# Side-chain replacements in a nanobody against an EthD domain-containing protein

The target was an EthD domain-containing protein: MPANATVLYPAEADATFDMSYYLKTHMPLVSEKWGPYGLKDWKVVQFAAAPDGSKPYSVAALLTWDSVESIHKALNSEEAKIVLGDVQNFSNKGPLFLPGDIVGTS

The starting nanobody, numbered sequentially along its chain, was: EVQLVESGGGVVQPGRSLRLSCAASGFTISDYSMHWVRQAPGKGLEWIGNIGFDGTTDYNPSLKSLVTISRDDSTNTLYLQMNSLRAEDTAIYYCARIILFFFKGQPMVLEDAYWGKGTLVTVSS

Folding the sequences together gives this model.
Amino acid sequence: MPANATVLYPAEADATFDMSYYLKTHMPLVSEKWGPYGLKDWKVVQFAAAPDGSKPYSVAALLTWDSVESIHKALNSEEAKIVLGDVQNFSNKGPLFLPGDIVGTS
Amino acid sequence: EVQLVESGGGVVQPGRSLRLSCAASGFTISDYSMHWVRQAPGKGLEWIGNIGFDGTTDYNPSLKSLVTISRDDSTNTLYLQMNSLRAEDTAIYYCARIILFFFKGQPMVLEDAYWGKGTLVTVSS
Repeated sequence: MPANATVLYPAEADATFDMSYYLKTHMPLVSEKWGPYGLKDWKVVQFAAAPDGSKPYSVAALLTWDSVESIHKALNSEEAKIVLGDVQNFSNKGPLFLPGDIVGTS
Repeated sequence: EVQLVESGGGVVQPGRSLRLSCAASGFTISDYSMHWVRQAPGKGLEWIGNIGFDGTTDYNPSLKSLVTISRDDSTNTLYLQMNSLRAEDTAIYYCARIILFFFKGQPMVLEDAYWGKGTLVTVSS
């Protein structure tokens, strides 16, 4: 069953995020290292404020995978050390990582 | 249900060796990166090392010469061998199924963290 991982970065007052590095360096690294484990594609979202004016997160990555098992193998891989170790080069906050099955599409 | 149960702790004299065990249930340990972490009294968590699903080990450089991590897939058990124990090795020792990465030199845990209850090792003359 195909799966999605949503990766969220907080929009706290002291949070910083280098979008140029993320798009030009980090996400290509993710494709290179995790493609063999079943990562299919990615989208990056830069959030606007919610209708109530709040903004709990600034950035999401939406990662399409072959399965939830593919996500777990990638996270437990030696390559994960490289991918996750790169976070400090573009964010001063750790991400929230939300995997799950894709249970519906248009 | 995922469970991790450490054993083999106790009081030992300096210079001795000790092997800790971690019995895993609810999952196959060879499918995951498995970790040992310790916490000395009044201190933060200190990463000891891991064994990956392919059997590759990686260790905290400050402990590398003193510790060995292994596993027995037939009994689903993780081991930590510690040699030449010192008073500063007094700690609660945890096994963990975690996704760990380093962020500005500090270990961070991503998700799906499962920890044992720990086993106390006291190094005392």

All structures and changes in binding were computed predictions, and none was checked by experiment.

1. With Ser33→Gln and Asp58→Glu, the binder was predicted to bind the target worse. In CDR1, Gln33 kept the backbone hydrogen bond that serine had made with target Asn76. In CDR2, Glu58 lost the salt bridge to target Lys81, suggesting that this pairing depended on side-chain length as well as charge. The starting design remained the current lead.

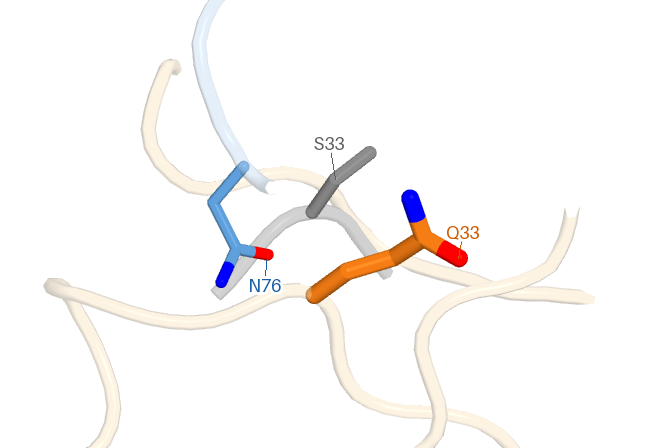
Ser33→Gln beside target Asn76, with the old side chain in gray, the new one in orange and the target in blue. Here and below, any dashes link polar atoms that lie close in one sampled model; the text goes by what most predictions agree on, which may be fewer bonds.

2. For Ile99→Ser and Phe101→Ile, predicted binding went down sharply. The original CDR3 residues had rested against target Leu75 and Leu84, respectively, both in helices. The mutant could not be placed reliably on the target, so its contacts were unknown, but a small polar serine and a smaller aliphatic isoleucine would probably cover those leucines poorly.

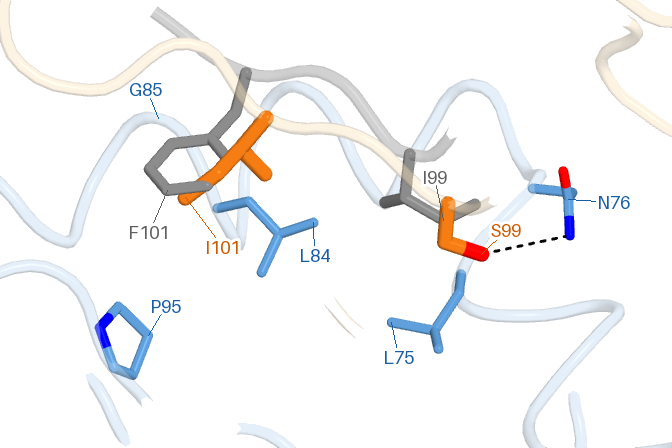
Ile99→Ser and Phe101→Ile with target Leu75, Asn76, Leu84, Gly85 and Pro95.

3. The Tyr32→Phe, Phe101→His form of the binder was predicted to grip the target far less tightly. No dependable model of the complex emerged. Tyr32, which had lain against target Asn76, lost its hydroxyl, while the ring facing target Leu84 became smaller and more polar. Either replacement could have been responsible.

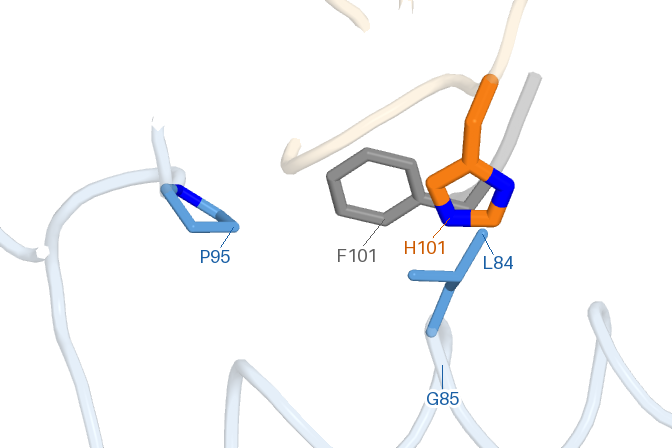
Phe101→His with target Leu84, Gly85 and Pro95.

4. The predicted effect of Leu110→Arg and Glu111→Arg on binding was strongly detrimental. In CDR3 of the current lead, Leu110 touched target Leu84 and the strand residue Phe97, while Glu111 lay against target Phe97 and Pro99. The mutant had no well-defined bound position, plausibly because two long, positively charged side chains were ill suited to this nonpolar surface.

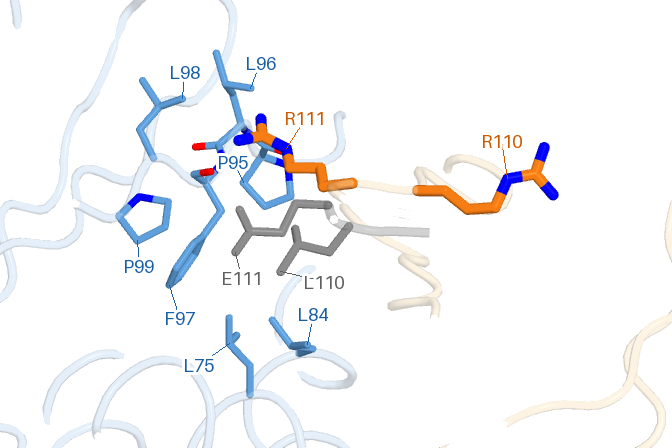
Leu110→Arg and Glu111→Arg, superimposed on the current lead's pose, near target Leu75, Leu84, Phe97 and Pro99.

5. When Asp31→Lys and Phe101→Glu were made, the binder was expected to bind much worse. Asp31 in CDR1 had only grazed target Asn76, whereas Phe101 had packed against target Leu84. The cost of burying a carboxylate beside leucine seemed the likelier cause, although the mutant's placement was uncertain and the charge reversal at position 31 was not tested alone.

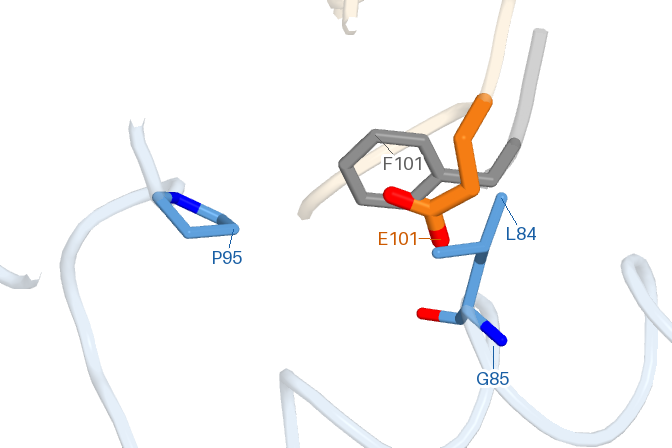
Phe101→Glu with target Leu84, Gly85 and Pro95.

6. With Tyr32→Asn and Leu110→Ile, computed binding fell steeply. Asn32 exchanged packing on target Asn76 for a hydrogen bond to target His72, and Ile110 kept target Phe97 but touched Leu75 instead of Leu84. Binder Glu111 also bonded to His72, yet the Asp58 salt bridge and the backbone hydrogen bond from binder Lys104 to target Gln88 disappeared. The new bonds apparently did not repay these losses.

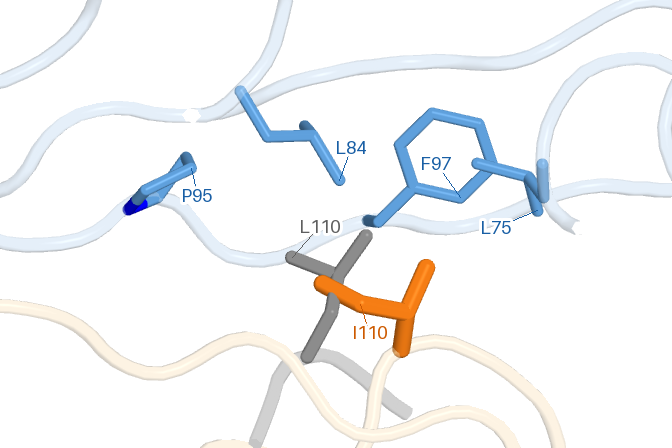
Leu110→Ile with target Leu75, Leu84, Pro95 and Phe97.

7. The Asn50→Gln, Phe103→Tyr form had a much weaker predicted grip. Asn50 in CDR2 had scarcely reached target Lys81, while Phe103 in CDR3 had nestled among target Val87, Gln88 and the loop from Ser91 to Lys93. An added hydroxyl may have crowded that site, but without a trustworthy bound structure the longer Gln50 could not be ruled out.

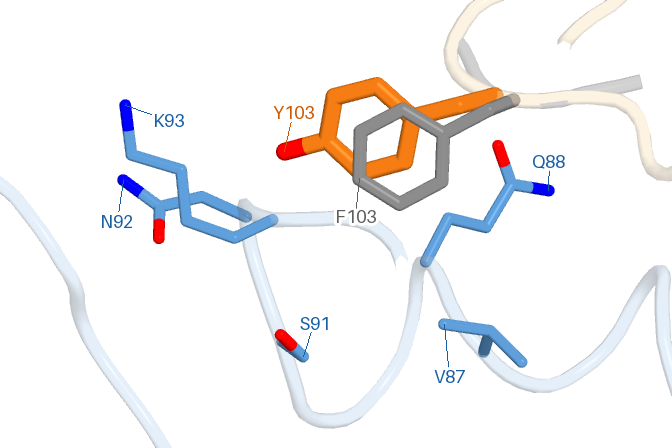
Phe103→Tyr with target Val87, Gln88, Ser91, Asn92 and Lys93.

8. The modelled effect of Leu110→Phe and Glu111→Gly on binding was detrimental. Phe110 retained target Leu84 and Phe97 and added Leu75 and Pro95, but Gly111 gave up most of the contact with target Phe97 and Pro99. Binder Lys104 also lost its bond to target Gln88. Those losses, perhaps with glycine's added flexibility, may have outweighed the broader packing.

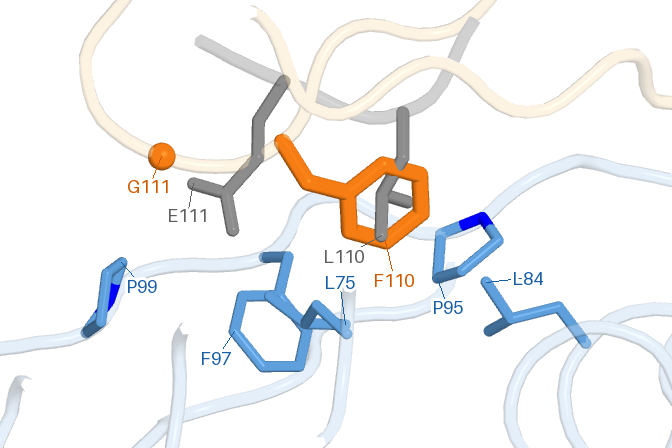
Leu110→Phe and Glu111→Gly with target Leu75, Leu84, Pro95, Phe97 and Pro99.

9. Given Gly52→Gln and Phe101→Met, the binder was predicted to bind worse. Gly52 in CDR2 had just brushed target Glu78, whereas glutamine packed against target Asn76. Met101 kept target Leu84 and reached Val87 and Pro95. However, binder Tyr32 came away from Asn76 and binder Phe53 from target Ser77, so Gln52 may have gained its contact by displacing its neighbors.

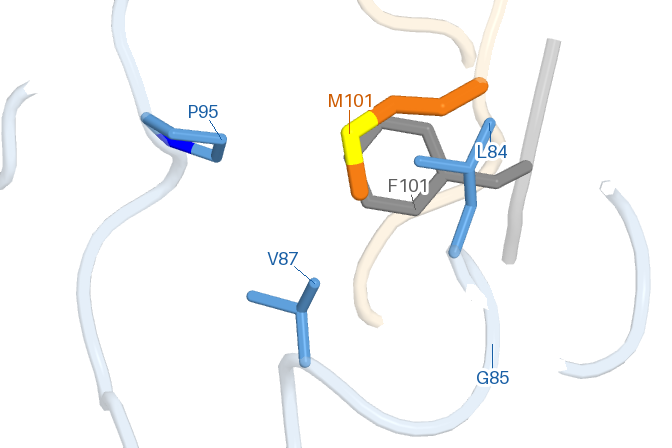
Phe101→Met with target Leu84, Gly85, Val87 and Pro95.

10. For Leu110→Phe and Glu111→Arg, predicted binding dropped greatly, and no reliable complex was obtained. Mutant 8, which differed only in having glycine at position 111, had suffered less. Arginine therefore seemed harder to accommodate near target Phe97 and Pro99 than no side chain at all, at least alongside binder Phe110.

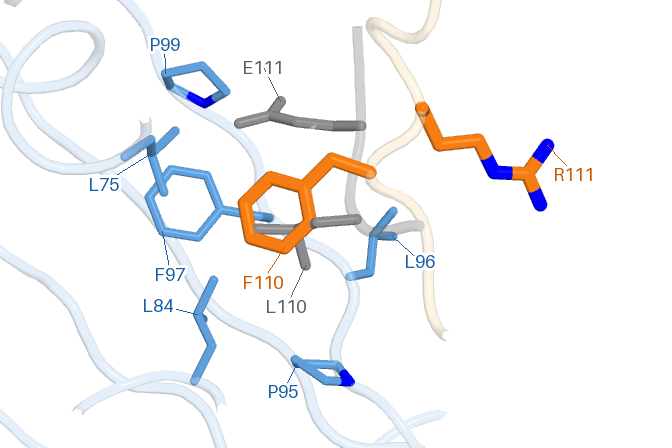
Leu110→Phe and Glu111→Arg, superimposed on the current lead's pose, near target Leu75, Leu84, Phe97 and Pro99.

11. The Phe53→Arg, Glu111→Gly form was expected to hold the target less tightly. Phe53 in CDR2 had covered target Asn76 and Ser77, which arginine only skimmed, and Gly111 again made little contact. Binder Tyr32 left Asn76 for a hydrogen bond to target Glu69, while the binder's salt bridge to Lys81 and hydrogen bond to Gln88 both broke. The damage thus appeared to spread beyond the replaced residues.

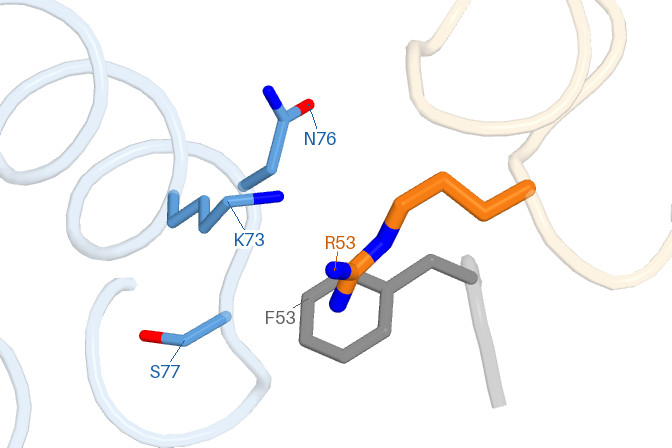
Phe53→Arg with target Lys73, Asn76 and Ser77.

12. The predicted effect of Phe53→Asn and Phe103→Leu on binding was favorable. Asn53 made only light contact with target Asn76, Ser77 and Glu78. Leu103 let go of target Ser91 but kept Val87, Gln88, Asn92 and Lys93. Elsewhere, binder Phe101 reached Val87 and binder Asp54 met Glu78, although Lys104 lost its bond to Gln88. The smaller side chains may have let the loops settle more comfortably, but the contacts did not clearly explain the gain. This mutant became the current lead.

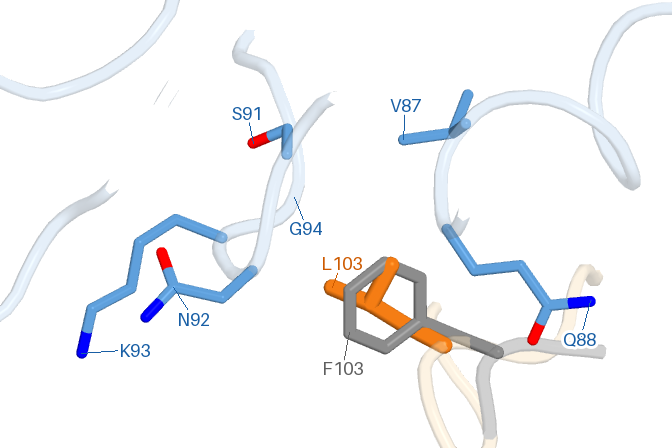
Phe103→Leu with target Val87, Gln88 and Ser91 through Gly94.

13. When Leu103→Phe and Glu111→Gly were made in the new lead, it was predicted to bind far worse. The restored ring added target Gly94 to leucine's contacts, and Gly111 formed a main-chain hydrogen bond with target Phe97, where glutamate had been only loosely engaged in this lead. Meanwhile, binder Tyr32 and Ser33 both lost hold of target Asn76, suggesting that CDR3 had gained contacts at the expense of CDR1.

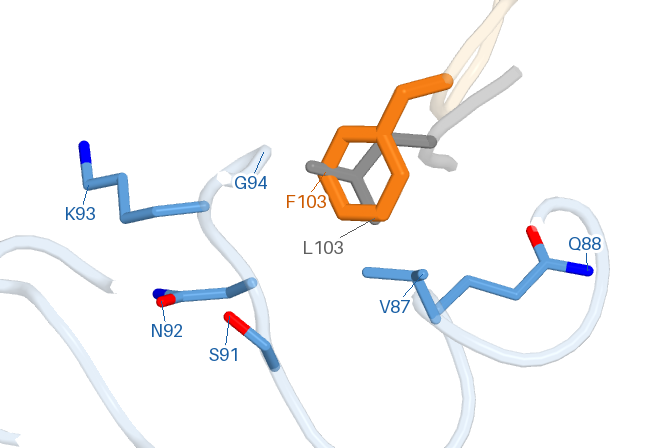
Leu103→Phe with target Val87, Gln88 and Ser91 through Gly94.

14. With Asp58→Gly and Leu110→Pro, computed binding went far down, and the mutant's position on the target was unresolved. Glycine removed the carboxylate that had paired with target Lys81. Proline took away the leucine covering target Leu84 and Phe97, and may also have distorted the CDR3 backbone.

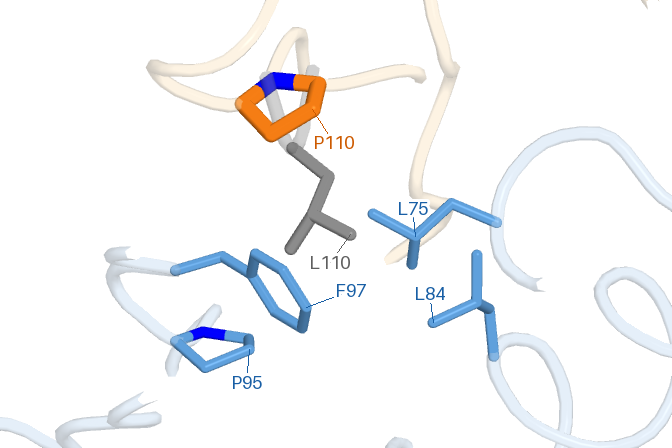
Leu110→Pro with target Leu75, Leu84, Pro95 and Phe97.

15. The Ser33→Asn, Gly52→Phe form was predicted to grip the target more tightly. Asn33 preserved the backbone hydrogen bond to target Asn76 and also packed against it. Where glycine had offered almost nothing, Phe52 lay across target Ser77, Glu78 and Lys81, whose side chains have nonpolar stretches on which a ring can rest. Binder Asn53 gained hydrogen bonds to the backbone of target Lys73 and Asn76, suggesting a closer fit of CDR2. Both replacements entered the current lead, their separate contributions unknown.

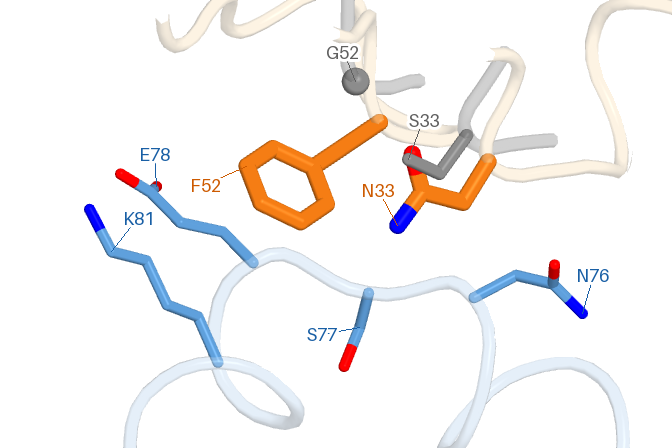
Gly52→Phe and Ser33→Asn with target Asn76, Ser77, Glu78 and Lys81.

16. The computed effect of Thr56→Tyr and Ile99→Tyr on binding was severely detrimental. Tyr56 in CDR2 still touched target Glu78, Tyr99 still touched target Leu75, and no contact was lost elsewhere, so the contacts left the result unexplained. The larger rings found no new partners and may have strained sites better fitted by compact side chains.

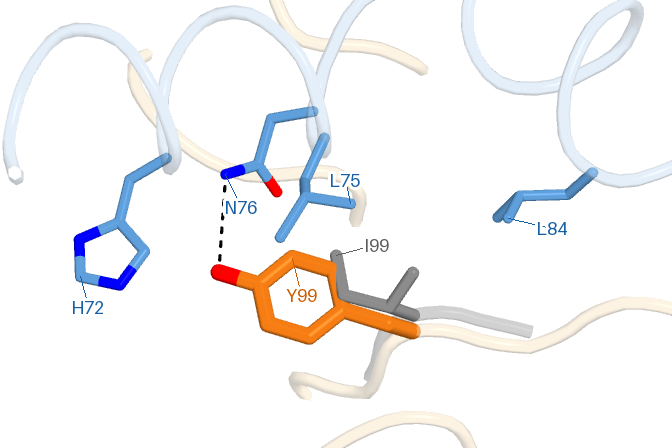
Ile99→Tyr with target His72, Leu75, Asn76 and Leu84.

17. With Leu103→Thr and Leu110→Phe in place, the binder was expected to bind much worse. Thr103 kept target Asn92 and Lys93 but no longer reached Val87 or Gln88. Phe110 added target Leu75 to the contacts leucine had made. Threonine may have been too short and polar for its site, although Phe110 was also suspect, since every mutant carrying it had fared poorly.

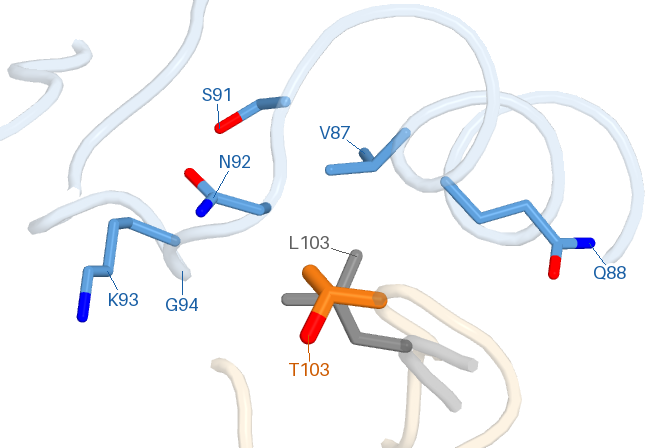
Leu103→Thr with target Val87, Gln88 and Ser91 through Gly94.

18. For Phe101→Tyr and Val109→Pro, predicted binding went up. Tyr101 retained target Leu84, Val87 and Pro95 and added Gly94. Position 109 made no lasting target contact before or after, so any benefit from proline probably came through shaping CDR3. Binder Leu103 withdrew from target Val87 and Gln88, while binder Phe102 and Gly105 gained backbone hydrogen bonds to Gln88, and binder Asp31 gained one to target His72. Neither replacement could be credited alone, and both were carried into the current lead.

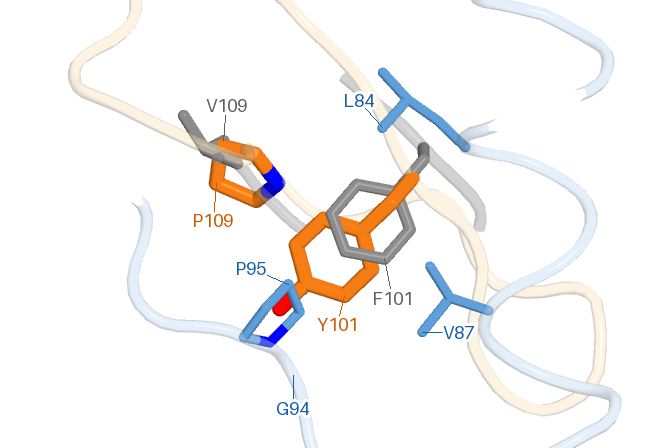
Phe101→Tyr and Val109→Pro with target Leu84, Val87, Gly94 and Pro95.

19. The Asn53→Glu, Tyr101→Leu form was modelled as gripping far less tightly. Glu53 lost the hydrogen bonds to the backbone of target Lys73 and Asn76, and Leu101 kept target Val87 and Pro95 but lost Leu84 and Gly94. The backbone bonds made by binder Asp31 and Phe102 also vanished. The fit appeared to loosen across all three binder loops, and the current lead was retained.

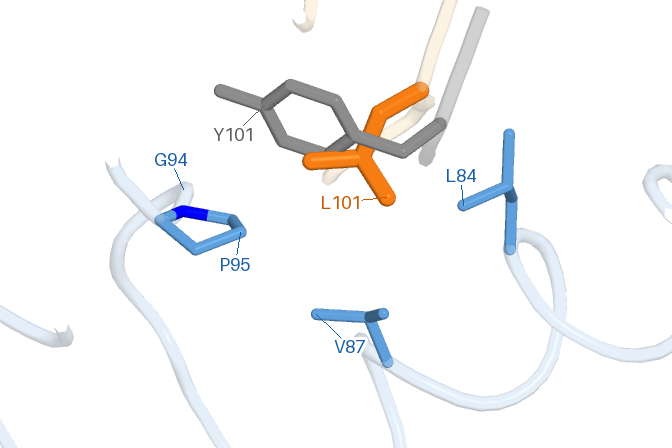
Tyr101→Leu with target Leu84, Val87, Gly94 and Pro95.

The best design was mutant 18, which combined Ser33→Asn, Gly52→Phe, Phe53→Asn, Phe101→Tyr, Phe103→Leu and Val109→Pro. It was predicted to bind far better than the starting nanobody, and its interface was modelled with confidence.

Its sequence was: EVQLVESGGGVVQPGRSLRLSCAASGFTISDYNMHWVRQAPGKGLEWIGNIFNDGTTDYNPSLKSLVTISRDDSTNTLYLQMNSLRAEDTAIYYCARIILYFLKGQPMPLEDAYWGKGTLVTVSS

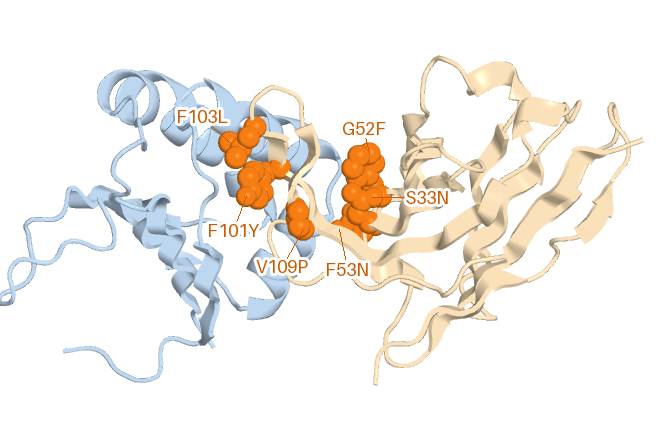
The final complex, with the target in pale blue, the binder in pale orange and side chains that differ from the start as orange spheres.

Because replacements came in pairs, the preferences at single positions remained inferences. Along the target stretch from His72 to Lys81, the predictions favored a binder that combined small polar side chains with aromatic packing. Binder Asn33 and Asn53 supplied hydrogen bonds around target Asn76, flanked by the rings of binder Tyr32 and Phe52, while the short acidic Asp58 paired with target Lys81.

On the target's nonpolar surface of Leu75, Leu84, Val87, Pro95 and Phe97, the predictions favored binder Ile99, Leu110 and a large aromatic ring at 101, best of all tyrosine accompanied by Pro109. They also favored a medium-sized hydrophobic residue, Leu103, against target Asn92 and Lys93, with the neighboring CDR3 backbone bonded to target Gln88. They disfavored mutants with charged or smaller residues at 101, arginine or glycine at 111, or any tested substitute for Asp58, Ile99 or Leu110. Extra contacts were not favored when they came at the cost of the binder's existing hold on target Asn76 or Lys81.